Client: The target is a WGR domain-containing protein from Vibrio: MPRSDLDGLDISTIKFKMYHCNDNGSNKLWGYTCLGADTLVVYGAKGQKLNFYRKTHQSELLARNYIDKKVKEKMKKQYQFTQINCFSKNELRFATP

The starting antibody Fv, numbered sequentially along each chain, is: VH: QVQLVQSGAEVKKPGASVKVSCKAFGYTFFPELFHWVRQAPGQGLEWVGWIWLSDDFTNYAQKFQGRVTMTRDTSISTAYMELSRLRSDDTAVYYCAREDPWALGGMIWGQGTMVTVSS VL: DIQMTQSPSSVSASVGDRVTIACRASESVGNAVNWYQQRPGKAPQLLIYAASYLASGVPSRFSGSGSGTDFTLTINSLQPEDFATYYCQQESRRQSTFGGGTKLEIK

Folding the sequences together gives this model.
Amino acid sequence: MPRSDLDGLDISTIKFKMYHCNDNGSNKLWGYTCLGADTLVVYGAKGQKLNFYRKTHQSELLARNYIDKKVKEKMKKQYQFTQINCFSKNELRFATP
Amino acid sequence: QVQLVQSGAEVKKPGASVKVSCKAFGYTFFPELFHWVRQAPGQGLEWVGWIWLSDDFTNYAQKFQGRVTMTRDTSISTAYMELSRLRSDDTAVYYCAREDPWALGGMIWGQGTMVTVSS
Amino acid sequence: DIQMTQSPSSVSASVGDRVTIACRASESVGNAVNWYQQRPGKAPQLLIYAASYLASGVPSRFSGSGSGTDFTLTINSLQPEDFATYYCQQESRRQSTFGGGTKLEIK
Repeated sequence: MPRSDLDGLDISTIKFKMYHCNDNGSNKLWGYTCLGADTLVVYGAKGQKLNFYRKTHQSELLARNYIDKKVKEKMKKQYQFTQINCFSKNELRFATP
Repeated sequence: QVQLVQSGAEVKKPGASVKVSCKAFGYTFFPELFHWVRQAPGQGLEWVGWIWLSDDFTNYAQKFQGRVTMTRDTSISTAYMELSRLRSDDTAVYYCAREDPWALGGMIWGQGTMVTVSS
Repeated sequence: DIQMTQSPSSVSASVGDRVTIACRASESVGNAVNWYQQRPGKAPQLLIYAASYLASGVPSRFSGSGSGTDFTLTINSLQPEDFATYYCQQESRRQSTFGGGTKLEIK
């Protein structure tokens, strides 16, 4: 049975490390945090609800390696770290099972 | 707990190069960034650059472009900073520091390496 | 290149006082500002990250605020161990820059 993306989480307490990129007049956001073997990601356009997903890896090391690679890819695409944010449930759009 | 241990003090003559190491001890996690920061005697902190420990992706302060090279050896969790064409105003304590993305506010500093450049 | 202008460069205060230290960024840095304490002969230690979050183990008398270009560090009810030099640091835009420092001295 697939778990809910929010299973066992109080999303309002999760701090996301946020990156921002201006792509031809479109302000894109991408942010992450890691929680044990899980990577939590938010992304989307500034000013809109952000998409949220949770990916469970086989280990914390694998979660770290995954996100390390993603951050470097975003930085090469000119995303820049800007701030740390928390989000209310109403600010996020969750993937359907 | 993660601990950063740096190589020992160096005395160099102008024109030489120095290579400082910074080894991470503790859990076997890969830090995202190792920063290098220096502090001349009686002066403030000056950022030199950073390197991703997981590969050779680097960024240097403009002041050090062309004179600094940052490398790493992931098999021993060690970052290196090499500064060439030394001059007396490079005399400083050189610190490594890393940010742990999983422990927000987890910036950890090495003990510093004194590099003295004198004729 | 983002510049961080820190003020004052020094402040003289007594135990129990409230002290405020300011930093101004030349461009917006969001909340990507850290504050450090450095005691003589020691490496800097993180006090505040992301402008306002206390680092682990830091006493609640320390607080930070600000966003964009203007940031402050406040120390309520100074203790003897708080006499040190304080630095702000921005880490936005793939580079990092420190402020010039503020030396907090006993009056």

Consultant: All structures and binding changes here are computed predictions, not laboratory measurements.

Client: The first variant is heavy Trp52Phe with light Arg94Phe. The tryptophan lies against target Val71, Lys72 and Met75, while the arginine touches Met75 and hydrogen-bonds to its backbone. What happens?

Consultant: The pair is predicted to be severely damaging, so the starting design stays as the template, the best design so far. No reliable binding arrangement emerges. The smaller ring may cover that target helix poorly, but either mutation could be responsible.

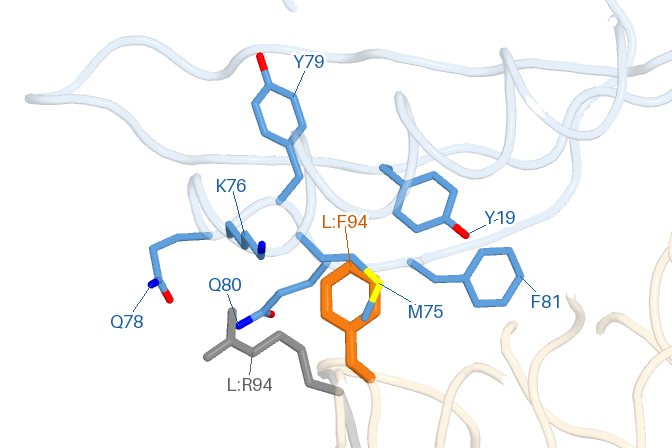
Light Arg94Phe overlaid on the template's pose near target Met75 and Phe81, with the old side chain gray, the new one orange and target residues blue. Here and below, any dashes link polar atoms that lie close in one sampled model; the text counts only contacts that most of the models share.

Client: What about heavy Trp52Glu/Asp55Tyr with light Asn31Leu? Alongside Trp52 on that helix, Asp55 forms a salt bridge with target Lys72. Asn31 touches target Gln83 and hydrogen-bonds to the backbone of Thr82 and Ile84.

Consultant: This ranks far worse and cannot be placed with confidence. Losing an aromatic surface and a charge pair together is a plausible cause, though the three effects cannot be separated.

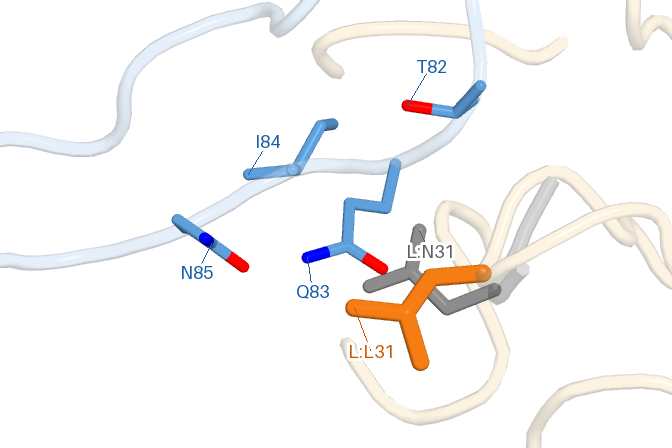
Light Asn31Leu overlaid on the template's pose beside target Thr82, Gln83 and Ile84.

Client: And heavy Asp55Thr alone, replacing the partner of target Lys72?

Consultant: The predicted effect is negative, and the binding geometry becomes uncertain. Threonine is polar but uncharged, which suggests that the negative charge facing the lysine matters.

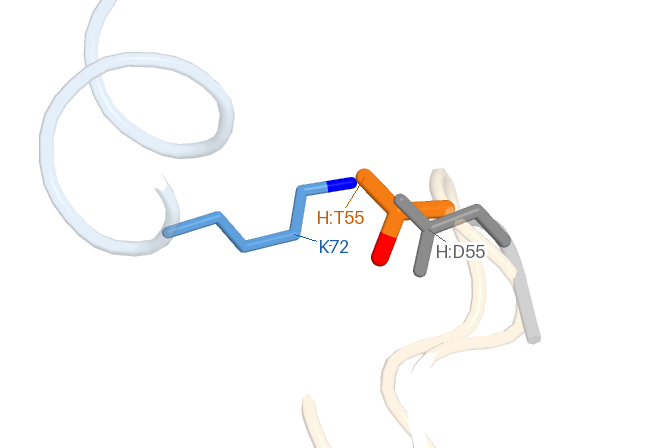
Heavy Asp55Thr overlaid on the template's pose beside target Lys72.

Client: Next is heavy Leu104Phe with light Val29Ile. The leucine rests on target Lys15 and Ile84, and the valine only grazes target Thr82.

Consultant: These are predicted to be tolerated, with no real change, so the template stays. Phe104 keeps the leucine's contacts and adds target Phe16 and Lys17, while Ile29 remains marginal. Touching more of the target brings no evident benefit here.

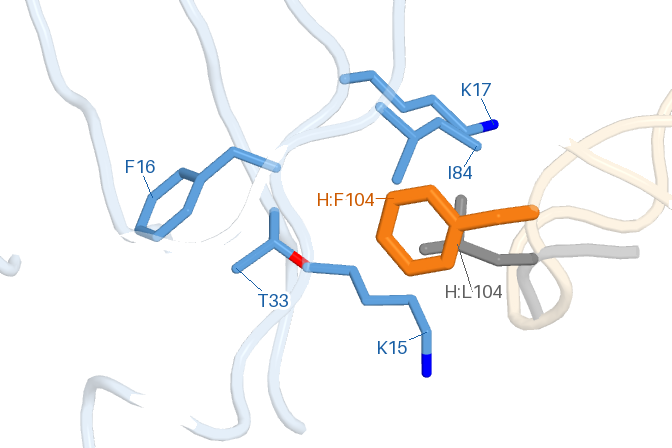
Heavy Leu104Phe among target Lys15, Phe16, Lys17 and Ile84.

Client: How does heavy Phe29Glu/Phe30Arg fare? These CDR-H1 rings lean on target Arg64 and Leu61, respectively.

Consultant: It ranks about the same and is not kept. Glu29 finds no consistent partner, and Arg30 just brushes target Asp68. Elsewhere, target Met75 gains packing from heavy Phe57 and loses it from light Arg94. The two replaced rings appear dispensable.

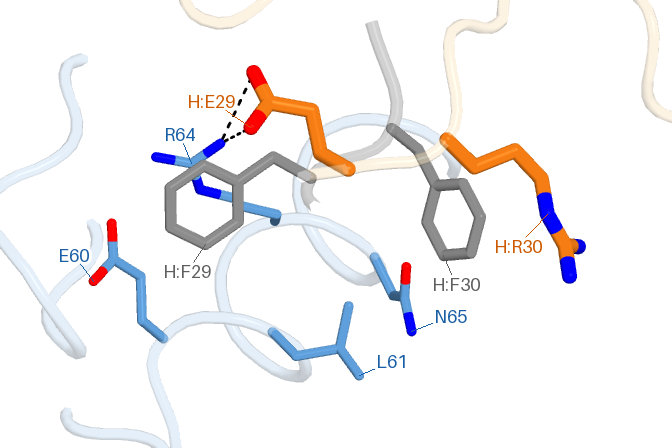
Heavy Phe29Glu/Phe30Arg near target Glu60, Leu61, Arg64 and Asn65.

Client: Consider heavy Pro31Ala with light Ser92Tyr. The proline has no stable target contact, and the serine, in CDR-L3, hydrogen-bonds to the backbone of target Phe81.

Consultant: The combination is predicted to be advantageous and becomes the template. Ala31 meets target Asp68, and Tyr92 trades the serine's bond for packing against target Thr82. Light Arg93 gains a backbone-to-backbone hydrogen bond with target Phe81, and light Arg94 bonds to target Tyr19. Both loops may settle more favorably, but neither mutation can be credited alone.

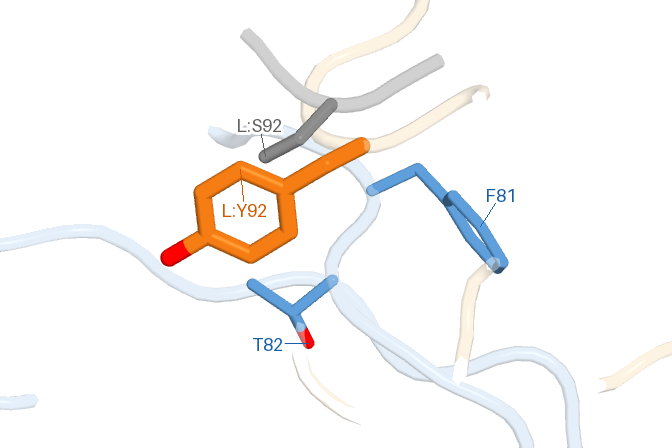
Light Ser92Tyr beside target Phe81 and Thr82.

Client: What of light Ala32Trp/Arg93Asn? Ala32 sits against target Phe81, while Arg93 has that backbone bond and touches target Gln80.

Consultant: The predicted effect is strongly negative, and no dependable complex emerges. Tryptophan may be too bulky for a site so near the target strand, although losing the arginine could also contribute.

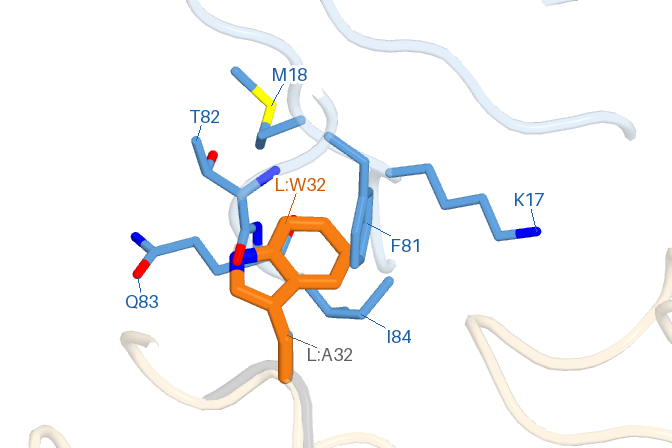
Light Ala32Trp overlaid on the template's pose near target Lys17, Phe81 and Thr82.

Client: Then comes heavy Phe57Trp with light Gly30Tyr/Asn31Ser. Phe57 and Gly30 only skim target Lys72 and Gln83, respectively. Asn31 touches target Gln83 and bonds to the backbone of Ile84.

Consultant: This ranks far better, and all three mutations enter the template. Trp57 spreads across target Lys72, Met75 and Lys76, and heavy Ser54 gains a hydrogen bond to target Asp68. In the light chain, Tyr30 rests on target Thr82, and both Ser31 and Ala32 pair their backbones with that threonine's. Broader helix coverage and closer strand pairing probably help, in unknown shares.

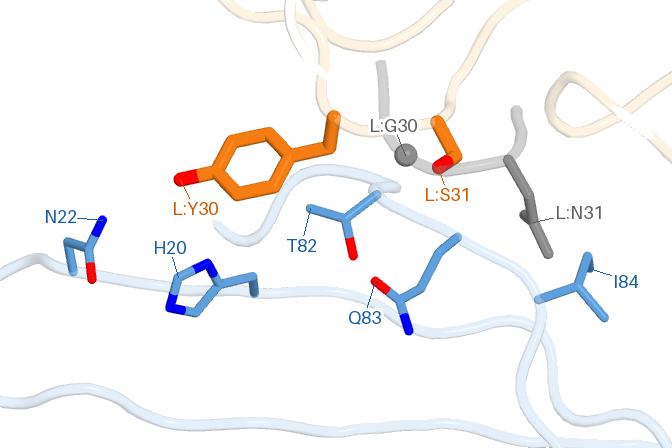
Light Gly30Tyr/Asn31Ser near target Thr82, Gln83 and Ile84.

Client: How about heavy Asp55Leu with light Ala32Pro? Asp55 still pairs with target Lys72. Ala32 contacts target Phe81 and Thr82 and makes that backbone bond.

Consultant: Together they are predicted to be highly damaging. Leu55 still touches target Lys72, but the salt bridge disappears, as does the hydrogen bond from heavy Ser54 to that lysine. Pro32 keeps the packing but loses the backbone bond, as fits a residue with no amide hydrogen. Packing alone seems unable to replace these polar interactions.

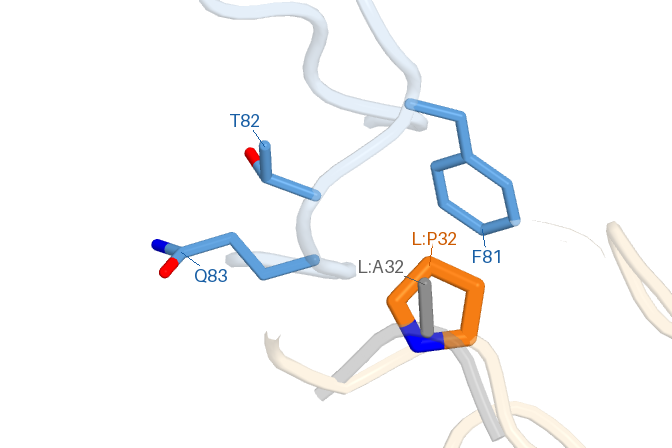
Light Ala32Pro beside target Phe81, Thr82 and Gln83.

Client: What does heavy Pro101Leu do? This CDR-H3 proline makes only glancing contact with target Tyr32.

Consultant: Its predicted effect is positive, and it is carried forward. The backbone of Leu101 hydrogen-bonds to target Lys17 and Tyr32, and that of heavy Ala103 also bonds to Lys17. Since the new bonds use the main chain, the gain may owe more to removing proline's constraints than to adding leucine.

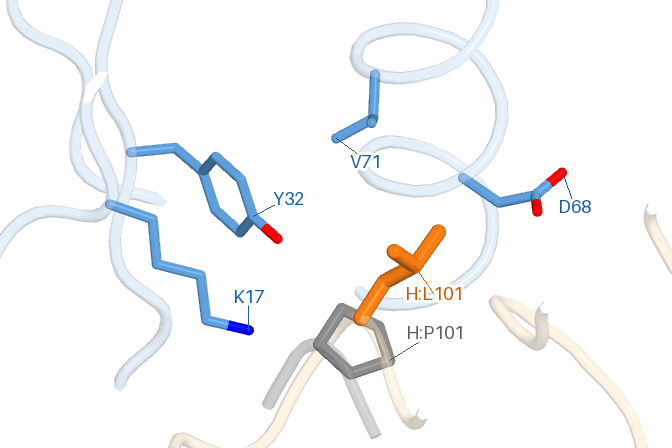
Heavy Pro101Leu among target Lys17, Tyr32, Asp68 and Val71.

Client: And heavy Glu32Asp? The glutamate only just reaches target Asp68.

Consultant: It is predicted to be neutral, leaving the template as it is. Asp32 is similarly peripheral and keeps the same charge, which probably explains the lack of change.

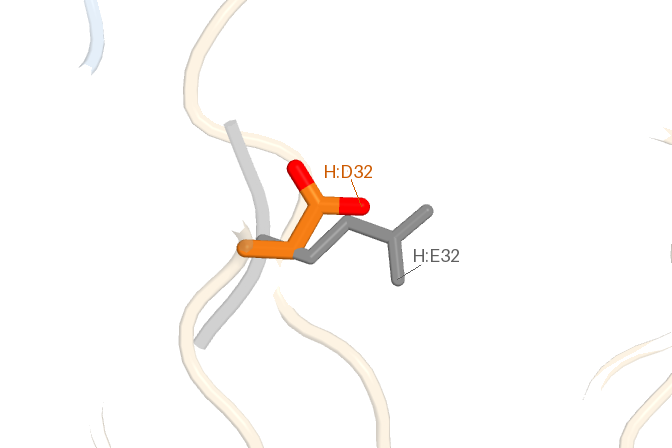
Heavy Glu32Asp, with no target residue near enough to be drawn.

Client: Next is light Tyr53Lys/Arg94Tyr. Tyr53, in CDR-L2, covers target Lys15 and Ile84, and Arg94 bonds to the backbone of target Met75.

Consultant: The variant ranks worse. Lys53 keeps target Ile84 but loses Lys15. Tyr94 retains the backbone bond, adds another to target Tyr79, and lies against Met75 and Gln80. Swapping a ring for a positive charge near target Lys15 may outweigh those gains, though that mutation is not isolated.

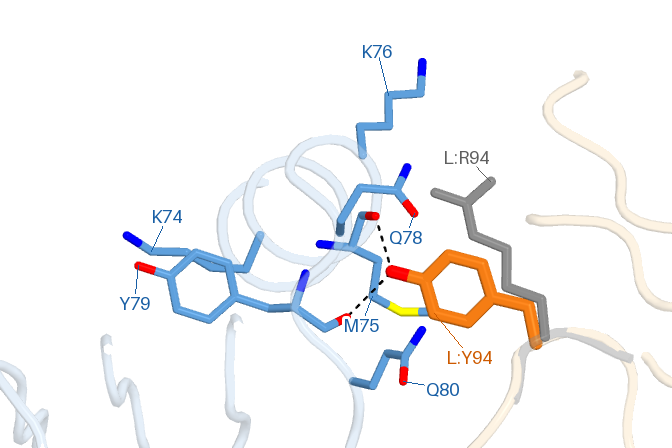
Light Arg94Tyr near target Met75, Tyr79 and Gln80.

Client: What follows from light Tyr30Leu/Ala50Val/Arg94His? In the template, these positions contact target Thr82, Ile84 and the Met75 backbone, respectively.

Consultant: The set is predicted to be damaging. Leu30 touches target Gln80 and Thr82, His94 keeps the backbone bond, and Val50 meets target Phe81 and Thr82 instead of Ile84. Some neighbors gain contacts, but light Ser31 loses its backbone pairing with target Thr82, and heavy Ser54 its bond to target Lys72. That suggests a less favorable seating of the antibody.

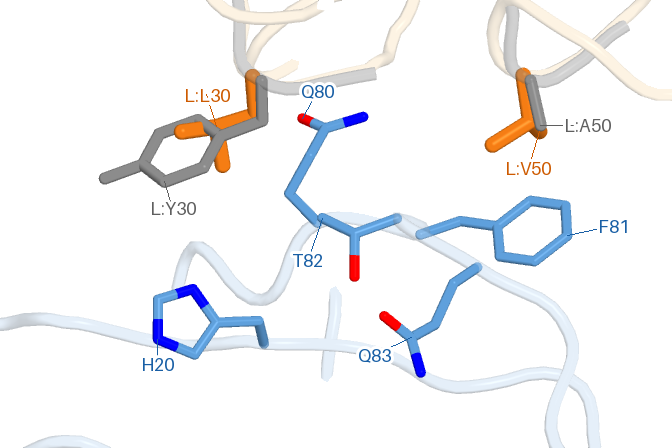
Light Tyr30Leu/Ala50Val near target Gln80, Phe81 and Thr82, with the template overlaid on the new pose.

Client: And light Ala50Phe/Tyr92Leu/Arg94Ile? Ala50 touches target Ile84, Tyr92 lies on target Gln80 and Thr82, and Arg94 bonds to target Met75.

Consultant: It ranks far below the template, with no trustworthy geometry to inspect. Phenylalanine might crowd the target strand, and isoleucine's side chain cannot hydrogen-bond, but the cause remains unresolved.

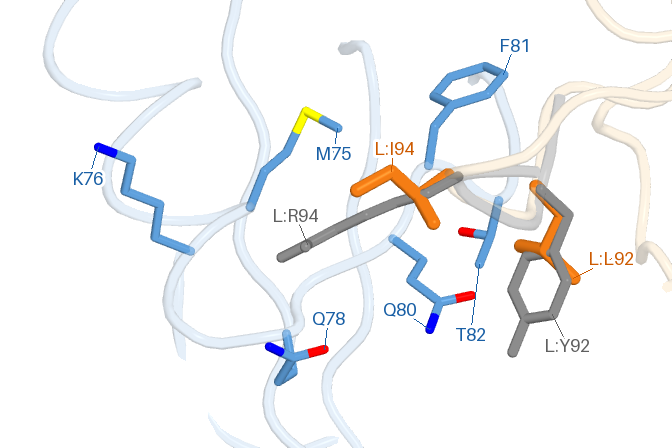
Light Tyr92Leu/Arg94Ile overlaid on the template's pose near target Met75, Gln80 and Thr82.

Client: How does heavy Ala31Lys/Trp52Leu with light Ala50Val compare? Ala31 sits against target Arg64 and Asp68, Trp52 against target Val71, Lys72 and Met75, and Ala50 against target Ile84.

Consultant: A large negative effect is predicted, and the antibody's placement is unclear. Every variant replacing heavy Trp52 so far falls sharply, which suggests its broad ring matters, although other mutations always accompany the change.

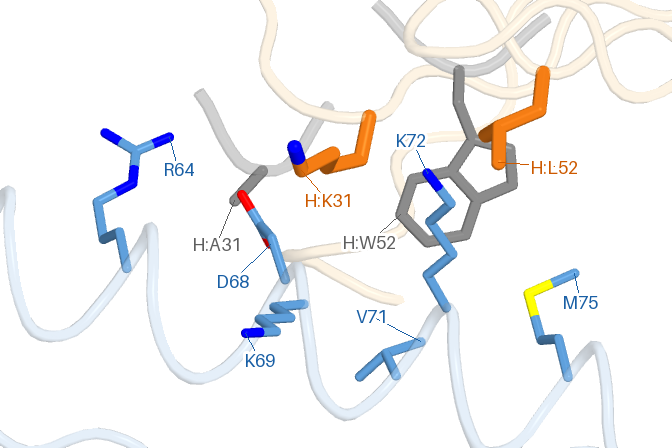
Heavy Ala31Lys/Trp52Leu near target Arg64, Asp68, Val71, Lys72 and Met75.

Client: What about light Ala32Pro/Tyr92Asn/Arg93Gln? Ala32 touches target Phe81 and pairs with the Thr82 backbone. Tyr92 contacts target Gln80 and Thr82, and Arg93 hydrogen-bonds to that glutamine.

Consultant: This one ranks worse. Asn92 bonds to target Gln80 and the Phe81 backbone, while Gln93 reaches target Tyr19, Met75 and Phe81. However, Pro32 again loses the backbone bond to target Thr82, and some packing disappears elsewhere. The new contacts apparently fail to compensate.

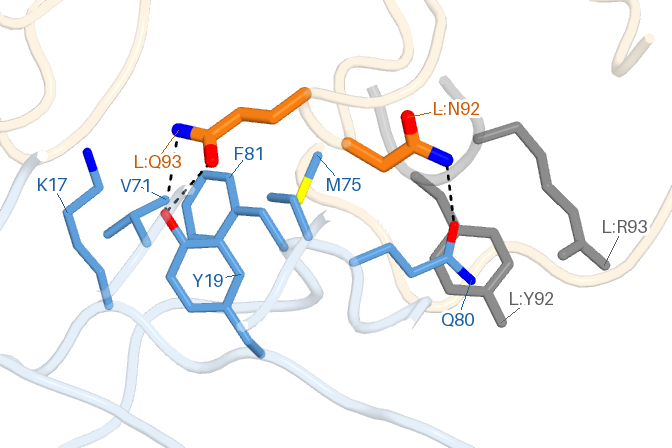
Light Tyr92Asn/Arg93Gln near target Tyr19, Met75, Gln80 and Phe81, with the template overlaid on the new pose.

Client: Which design ranks best overall?

Consultant: It carries heavy Pro31Ala/Phe57Trp/Pro101Leu and light Gly30Tyr/Asn31Ser/Ser92Tyr. It ranks far better than the start, and its interface is confidently predicted. Its sequence is: VH: QVQLVQSGAEVKKPGASVKVSCKAFGYTFFAELFHWVRQAPGQGLEWVGWIWLSDDWTNYAQKFQGRVTMTRDTSISTAYMELSRLRSDDTAVYYCAREDLWALGGMIWGQGTMVTVSS VL: DIQMTQSPSSVSASVGDRVTIACRASESVYSAVNWYQQRPGKAPQLLIYAASYLASGVPSRFSGSGSGTDFTLTINSLQPEDFATYYCQQEYRRQSTFGGGTKLEIK

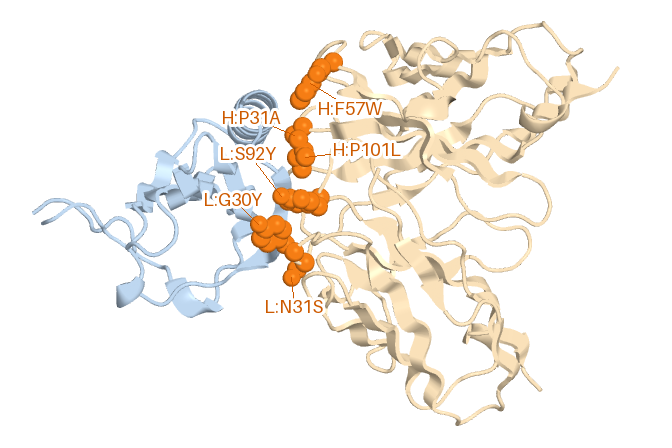
The whole final complex, with the target pale blue, the binder pale orange and side chains that differ from the start as orange spheres.

Client: So what does this target want from a binder?

Consultant: On the target helix bearing Val71, Lys72 and Met75, the predictions favor broad aromatic rings at heavy 52 and 57, with heavy Ser54 hydrogen-bonding and heavy Asp55 supplying a negative charge. Along the target strand from Gln80 to Ile84, they favor backbone pairing through small residues at light 31 and 32, supported by tyrosines at light 30, 53 and 92 and alanine at light 50. Light Arg93 and Arg94 add hydrogen bonds.

In heavy CDR-H3, leucine is preferred to proline at 101, probably letting the backbone reach target Lys17 and Tyr32. Heavy Asp100 pairs with target Arg64 and heavy Trp102 packs broadly nearby, though neither is varied. Heavy 29, 30, 32 and 104 accept the replacements tried without improving.

The predictions argue against removing the charge at heavy 55, shrinking heavy 52, putting proline at light 32, enlarging light 32 or 50, or placing lysine at light 53. Only the preferences at heavy 55 and 101 rest on single mutations, so the others are more tentative. Overall, they favor adding surface contact while keeping the salt bridge to target Lys72 and the backbone pairing with target Thr82 intact.